A helical surface bearing methionine, leucine and valine, next to a loop with an exposed phenylalanine, posed a problem of mixed chemistry: a binder had to cover nonpolar side chains while accommodating the acids and backbone groups around them. The site belonged to a helix-turn-helix protein from Dermacoccaceae, and the binder was a nanobody. Every statement about binding came from a computed assessment of a predicted structure, and nothing was measured.

Target sequence: MKTSKAAAPSESAVARLIGESRLMVLVAAQQPRTTSELADACFMSAPSASRHAAVLREAGLISSTRCGQTVVHAMTQLGALLLCGMNGC

Starting nanobody: EVQLVESGGGLVQPGGSLRLSCAASGRTSAITAMGWFRQAPGKGRELVASIRWADDSTYYPDSVEGRFTISRDNAKRMVYLQMNSLRAEDTAVYYCAALRFFYSLRLEDYWGQGTQVTVSS

Predicted starting complex, target first:
Amino acid sequence: MKTSKAAAPSESAVARLIGESRLMVLVAAQQPRTTSELADACFMSAPSASRHAAVLREAGLISSTRCGQTVVHAMTQLGALLLCGMNGC
Amino acid sequence: EVQLVESGGGLVQPGGSLRLSCAASGRTSAITAMGWFRQAPGKGRELVASIRWADDSTYYPDSVEGRFTISRDNAKRMVYLQMNSLRAEDTAVYYCAALRFFYSLRLEDYWGQGTQVTVSS
Repeated sequence: MKTSKAAAPSESAVARLIGESRLMVLVAAQQPRTTSELADACFMSAPSASRHAAVLREAGLISSTRCGQTVVHAMTQLGALLLCGMNGC
Repeated sequence: EVQLVESGGGLVQPGGSLRLSCAASGRTSAITAMGWFRQAPGKGRELVASIRWADDSTYYPDSVEGRFTISRDNAKRMVYLQMNSLRAEDTAVYYCAALRFFYSLRLEDYWGQGTQVTVSS
């Protein structure tokens, strides 16, 4: 049984769990961004950003919405809760 | 604040080589990646090399793969771009950039003033 709130995980614990690059893509999606915008914000290739975004989407941490000819990625409420846990909400 | 200072640009003949250097100073904690971008006249800025601080993994787009190599010197907070087999289309202003990652909050990017590379016969 848990009697008190545990300290938030260290900033590196979530990075070790999902990978630093994938966590960076999640953080970059706090603002709505296309795949190429995520890639540029994270200093990575568009294919790598796309693969990270796909996993994050399948896990429910970002949503991906078609806007005309592009796909825009944005962090979900679940993604925000993951980051909040890192900060000790 | 992170300050980035590039050097090593100049004029070179096709097939030649140049080595660009970038010195990072200031609040360099939490730098997670560094890279080189270039911008040719009338074109958008493009990433041409990056290196991850955690594991030294690198990325290059196809246009420069096999010709450009990024490396770093952790002790001196230096990043280098070795550019070999240069072509006219490599002519651009090259910018050093650094990415700081605050895992729970934000990404911050920092940029140098740029250094001109001109490949001309």

Numbering ran sequentially along each chain, without an antibody scheme. Initially, the binder's Ala33, Phe37, Leu47, Ser50, Ala97 and Leu99 surrounded target Phe43, while Phe101 and Leu107 of its third binding loop (CDR3) lay against the helix carrying target Met24. Each candidate was made from, and compared with, the best design so far, called the reference.

## Candidate 1

Modeling estimated that L99V, L105Y and D109Y together boosted binding. Within CDR3, Leu105 had touched only target Asn87, whereas Tyr105 also reached target Leu23, Val27 and Leu83 and hydrogen-bonded to Ser12 and, through its backbone, Gln30. Asp109 had lacked a steady partner; Tyr109 packed on target Ala41 and Phe43 and hydrogen-bonded to the Ala41 backbone. Val99 exchanged target Cys42 for Met24 while keeping Phe43. Broader nonpolar coverage plausibly helped, although no edit was isolated. This candidate became the reference.

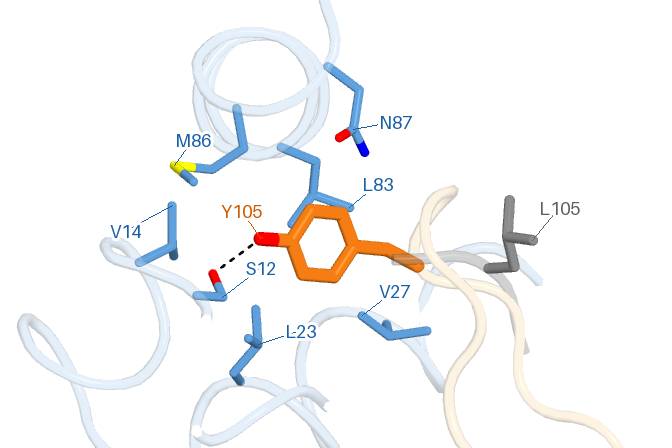
L105Y near target Ser12, Leu23, Val27, Leu83 and Asn87, with the old side chain gray, the new one orange and target residues blue. Only one of the repeated predictions is pictured each time, with dashes for its possible hydrogen bonds; the description keeps to bonds found in a majority of the models.

## Candidate 2

The predicted change in binding for G35N, Y59W and L107R was a large decrease. No reliable pose emerged. In the reference, Gly35 had grazed target Phe43, Tyr59 had rested on target Met44 and Ser45, and Leu107 had covered target Met24, Val27 and Ala28. Crowding or a charge on that nonpolar patch could have been responsible.

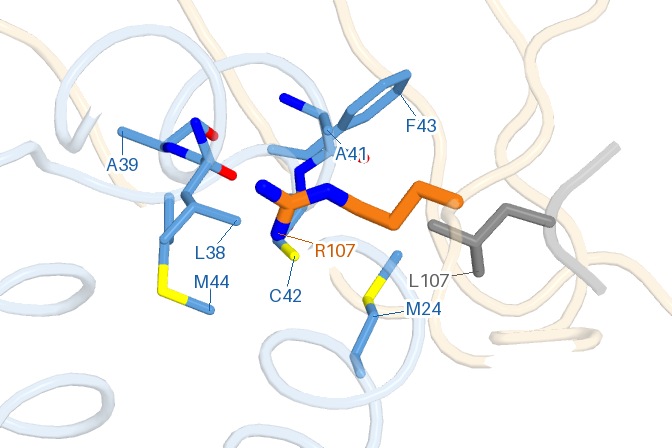
L107R, with the variant laid onto the earlier pose, near target Met24, Cys42 and Phe43.

## Candidate 3

In comparison to the reference, the binder carrying F102L and L107R showed a large predicted loss of affinity. Again, it could not be placed with confidence. Because Phe102 had made no steady contact, suspicion fell on the recurring Arg107, whose charge would be costly to bury where leucine had packed.

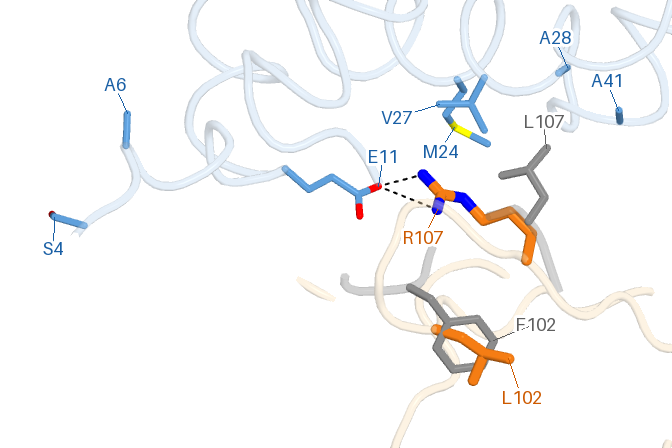
L107R and F102L with target Met24, Val27 and Ala28.

## Candidate 4

Predicted affinity after S50Y, Y103K and Y109F stood far below that of the reference. The pose was unresolved. Ser50, in CDR2, had hydrogen-bonded to the backbone of target Phe43, where tyrosine may have been too bulky. Phe109 lacked the hydroxyl suited to bonding with target Ala41, and Lys103 replaced a ring that had lain on target Lys5 and Asn87. These effects could not be separated.

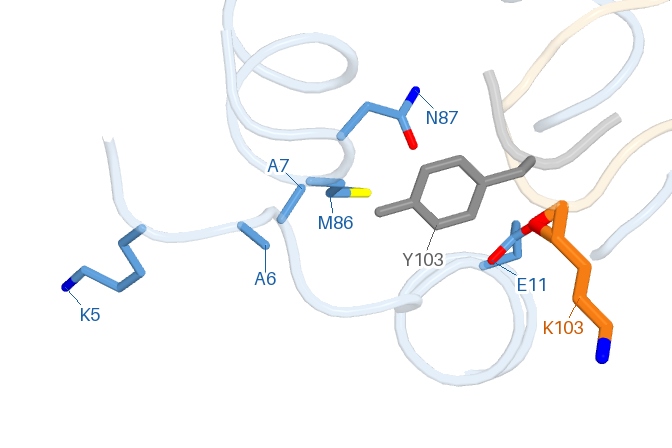
Y103K near target Lys5, Ala7 and Asn87.

## Candidate 5

For T32N, the prediction was enhanced binding. In CDR1, Thr32 had packed on target Glu20 and Met24; Asn32 kept only Met24, while the binder's Arg52 gained a hydrogen bond to the target Phe43 backbone. The benefit may therefore have been indirect. This candidate became the reference.

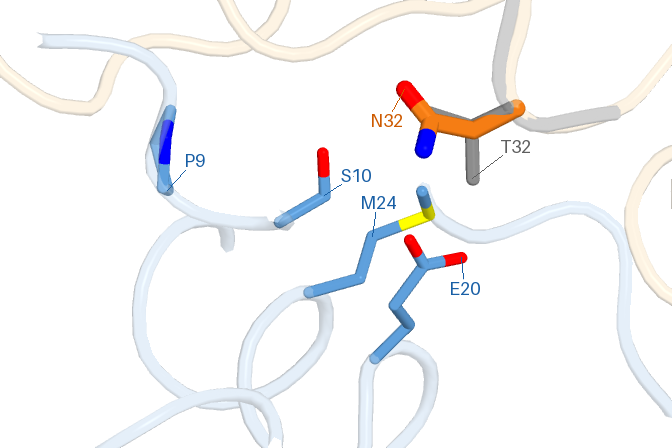
T32N beside target Glu20 and Met24.

## Candidate 6

In silico, the A97L variant's predicted affinity declined sharply relative to the reference. Leu97 touched target Phe43, as alanine had, but the binder's Leu107 lost target Met24. This single edit suggested that extra bulk at the base of CDR3 disturbed neighboring packing.

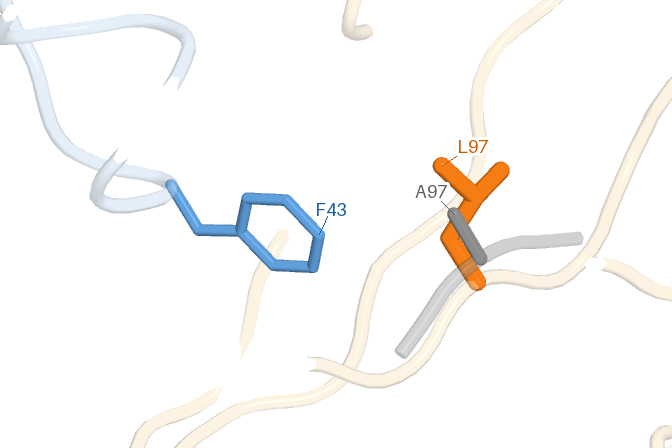
A97L against target Phe43.

## Candidate 7

Modeling estimated that A33N diminished binding. Asn33 retained alanine's contact with target Phe43 and added a hydrogen bond to the target Cys42 backbone. However, the binder's Arg52 lost its bonds to the backbone of both residues and gained one to target Ser21. The new amide seemed to trade polar contacts rather than simply add one.

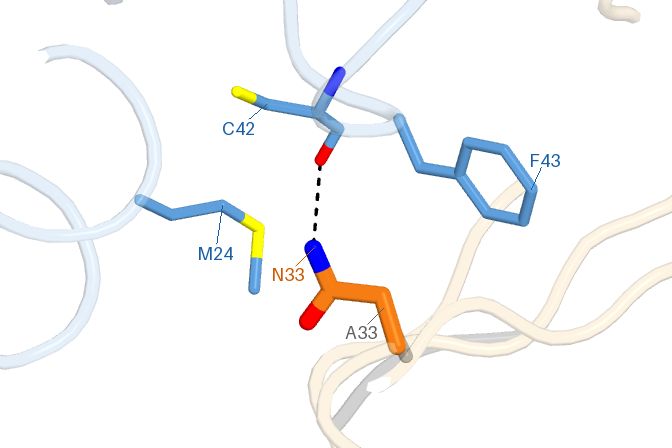
A33N with target Met24, Cys42 and Phe43.

## Candidate 8

The predicted change in binding for S29V, S50K and A97D was a steep decrease. Position 29 stayed out of contact, and Lys50 preserved serine's interactions with target Phe43. Asp97 put a carboxylate against that ring, probably a poor substitute for a methyl group. The binder's Arg52 traded its bonds to the target backbone for a salt bridge with target Glu20, and Leu47 took over target Met44 from Tyr59.

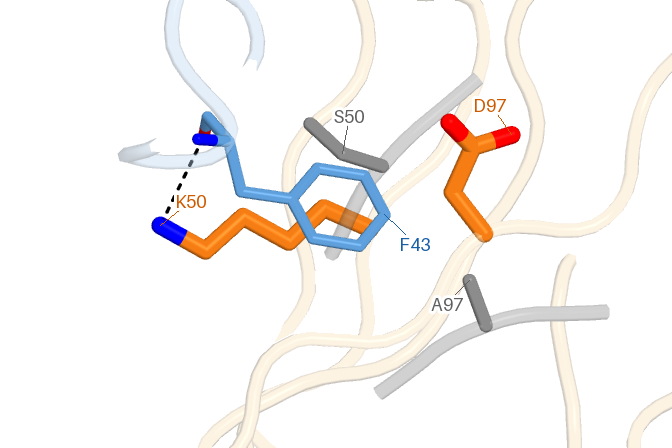
S50K and A97D around target Phe43.

## Candidate 9

Compared with the reference, the binder carrying F102G and L107F showed a predicted loss of affinity. Phe107 kept leucine's partners and added target Cys42, while Gly102 only brushed target Pro9 from a previously unengaged position. The contacts did not explain the loss, although glycine may have loosened CDR3.

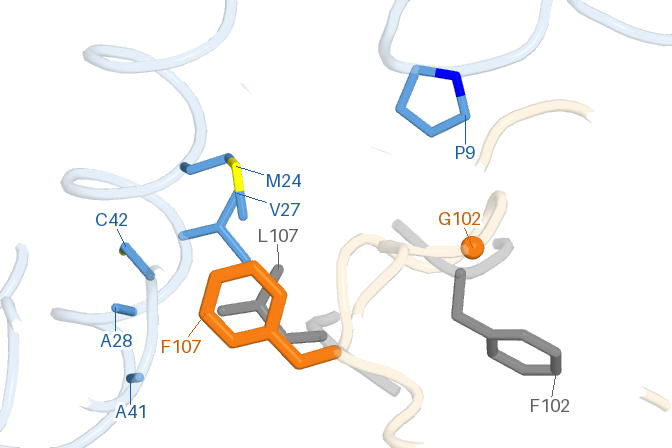
L107F and F102G with target Pro9, Met24, Val27, Ala28 and Cys42.

## Candidate 10

Predicted affinity after F101L and Y103R stood above that of the reference. Leu101 retained target Leu23, Met24 and Val27 but released Pro9 and Ser10. Arg103 gave up tyrosine's contact with target Ala7 and scarcely reached Ser10, while the binder's Phe37 gained target Asp40. Leucine may have fitted the helix better, but the contacts did not establish a cause. Both edits entered the reference.

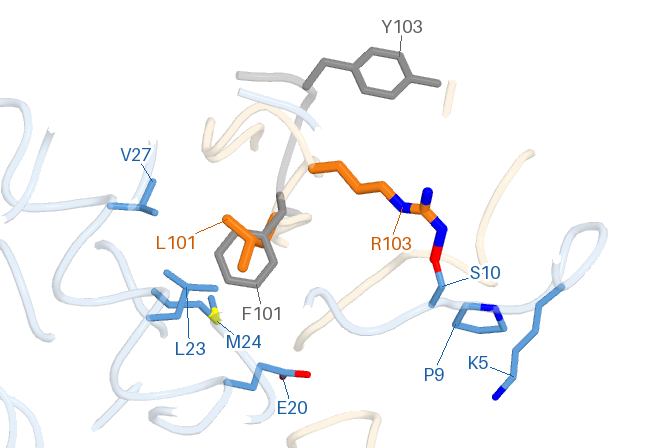
F101L and Y103R near target Pro9, Ser10, Leu23, Met24 and Val27.

## Candidate 11

For S50R and A98K, the prediction was reduced binding. Arg50 kept serine's contacts with target Phe43, and Lys98, like alanine, hardly met it. Elsewhere, the binder's Tyr59 lost target Met44 and Leu101 lost target Met24, suggesting that the long, charged side chains unsettled the fit.

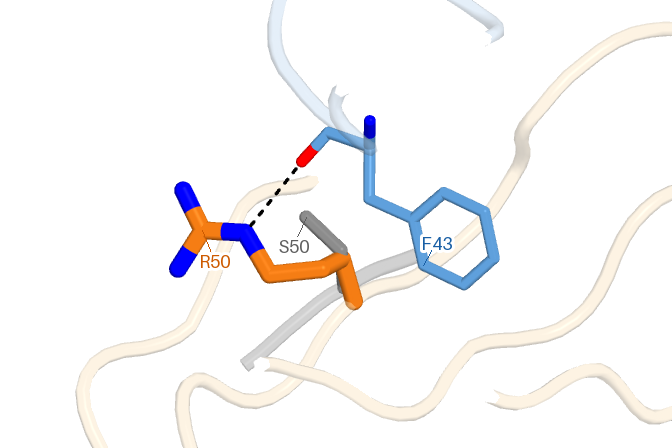
S50R beside target Phe43.

## Candidate 12

In silico, the predicted affinity of the variant with S29I and Y105E was about on par with the reference. Ile29 remained unengaged. Glu105 lost tyrosine's packing on target Leu23, Val27, Leu83 and Cys89 but kept the backbone hydrogen bond to Gln30. The binder's Arg103 gained a backbone bond to target Asn87, possibly compensating. The ring at 105 thus appeared dispensable here, though the reference was retained.

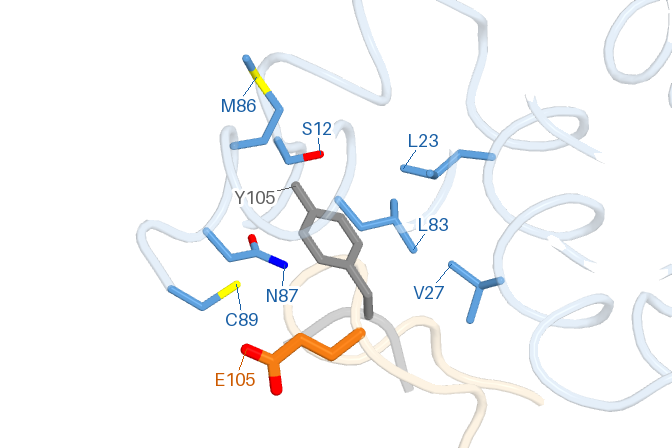
Y105E near target Leu23, Val27, Leu83 and Cys89.

## Candidate 13

Modeling estimated that A33V and Y105F left binding essentially unchanged. Val33 added target Met24 to alanine's contact with Phe43. Phe105 preserved most of tyrosine's interactions, exchanging target Cys89 for Ser12. Both edits suited nonpolar surroundings, but neither was carried forward.

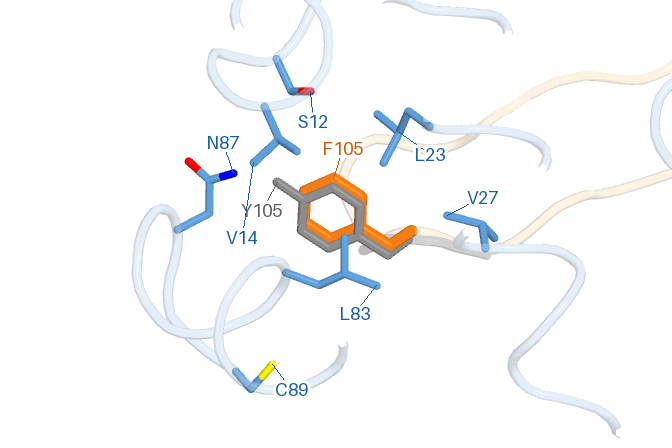
Y105F with target Ser12, Leu23, Val27 and Leu83.

## Candidate 14

The predicted change in binding for G35K and S104P was a large decrease. The binder adopted a different pose, in which Lys35 formed salt bridges with target Glu11 and Glu20, whereas glycine had sat at the edge of Phe43. Pro104 skimmed target Cys89, where serine had lacked a steady partner. Lysine may not have fitted the original arrangement, although proline could also have reshaped CDR3.

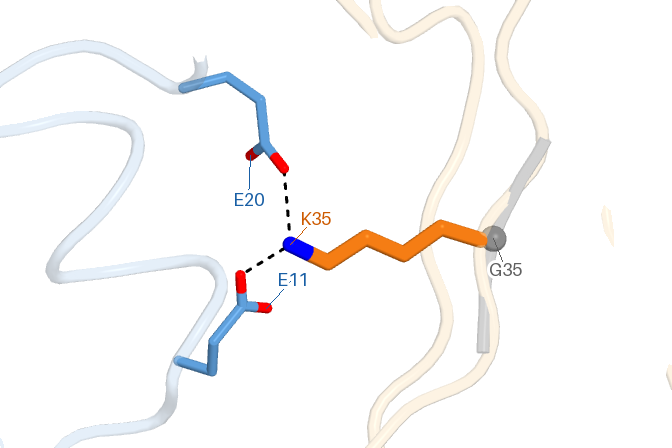
G35K near target Glu11 and Glu20, with the old binder laid onto the new pose.

## Candidate 15

Compared with the reference, the binder carrying A33N showed little predicted change in affinity. Asn33 again kept target Phe43 and bonded to the Cys42 backbone, and the binder's Phe37 lost target Asp40. Unlike in candidate 7, Arg52 lost no hydrogen bonds, which might explain the milder outcome. The edit helped in neither setting and was not kept.

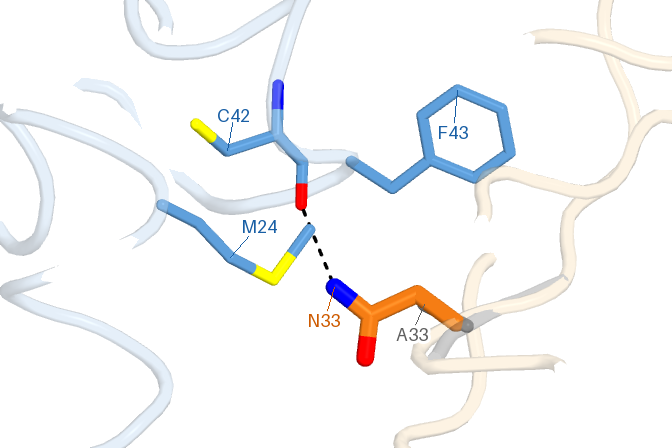
A33N beside target Met24, Cys42 and Phe43.

## Candidate 16

Predicted affinity after G35L and Y105R stood far below that of the reference. No dependable pose was obtained. Arg105 replaced a ring lying on target Leu23, Val27 and Leu83, but that position had tolerated glutamate. Crowding by Leu35 near target Phe43 therefore seemed the likelier cause, without excluding the arginine.

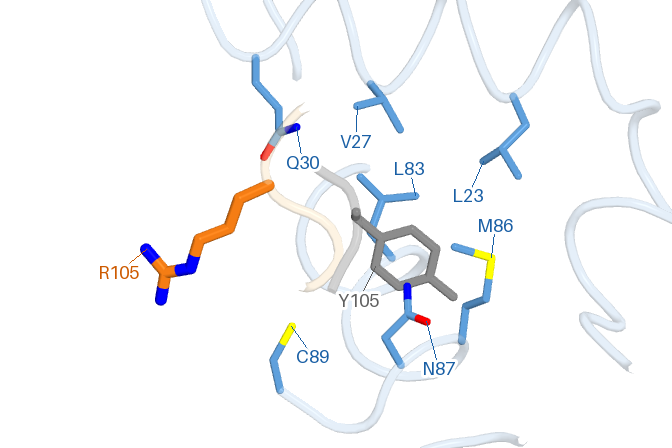
Y105R near target Leu23, Val27, Gln30 and Leu83.

## Candidate 17

For S50P, V99I and R103K, the prediction was weaker binding. Pro50 still packed on target Phe43 but, lacking serine's hydroxyl, lost the hydrogen bond to its backbone. Ile99 kept valine's partners, target Met24 and Phe43, and Lys103 settled closer onto target Ser10. The missing bond was a plausible cause, though it was not isolated.

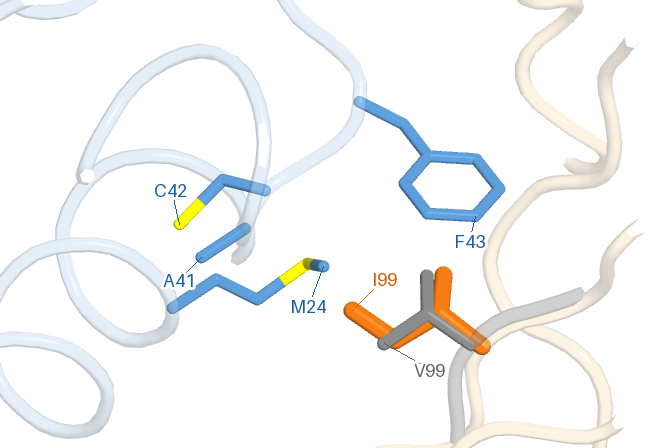
V99I with target Met24, Cys42 and Phe43.

## Candidate 18

In silico, the predicted affinity of the variant with G35I, R52K and A98V fell far below that of the reference. Its placement was uncertain. Gly35 and Ala98 had only grazed target Phe43, and Arg52 had only grazed target Glu20 and Ser21. As with the other replacements of Gly35, a side chain may have intruded on space that the target's ring needed.

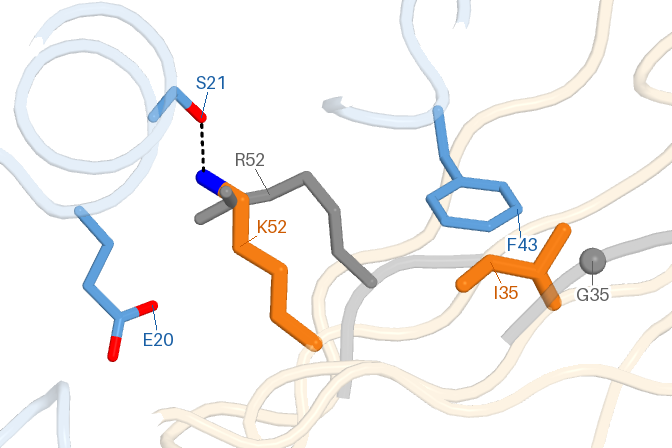
R52K and G35I near target Glu20, Ser21 and Phe43.

## Candidate 19

Modeling estimated that S29D and Y109L diminished binding. Position 29 again made no steady contact. Leu109 kept target Phe43 but lost tyrosine's packing and hydrogen bond at target Ala41, the more likely source of the decline.

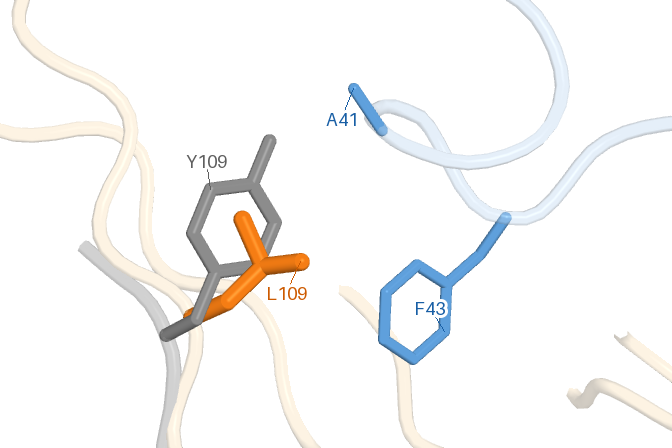
Y109L beside target Ala41 and Phe43.

## The resulting design

Candidate 10 was the best design overall, carrying T32N, L99V, F101L, Y103R, L105Y and D109Y. Its predicted binding was far better than that of the starting nanobody, and its interface was modeled with confidence, with Asn32 hydrogen-bonded to target Glu20 in this final structure.

Final sequence: EVQLVESGGGLVQPGGSLRLSCAASGRTSAINAMGWFRQAPGKGRELVASIRWADDSTYYPDSVEGRFTISRDNAKRMVYLQMNSLRAEDTAVYYCAAVRLFRSYRLEYYWGQGTQVTVSS

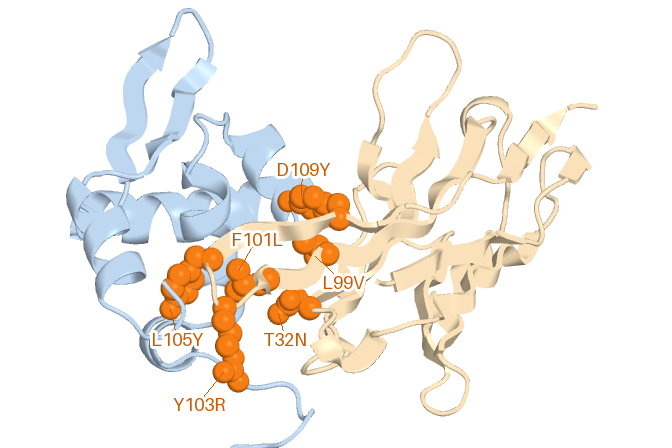
The whole final complex, with the target pale blue, the binder pale orange and side chains that differ from the start as orange spheres.

The predictions favored a close enclosure of target Phe43, with the binder's Phe37 and Leu47 alongside small residues at 33, 35 and 97. They favored serine at 50 and tyrosine at 109, each combining packing with a hydrogen bond to the target loop's backbone. On the helix bearing target Leu23, Met24, Val27 and Ala28, the preferred binder had aliphatic Val99, Leu101 and Leu107, with Asn32 at the polar edge. Position 105 kept its backbone bond to target Gln30 with tyrosine, phenylalanine or glutamate.

The predictions disfavored bulk at 97 and, in combined edits, charge at 97 or 107 and every tested replacement of Gly35 or Ser50. Extra hydrogen bonds or salt bridges brought no predicted gain when they came at the expense of the existing fit.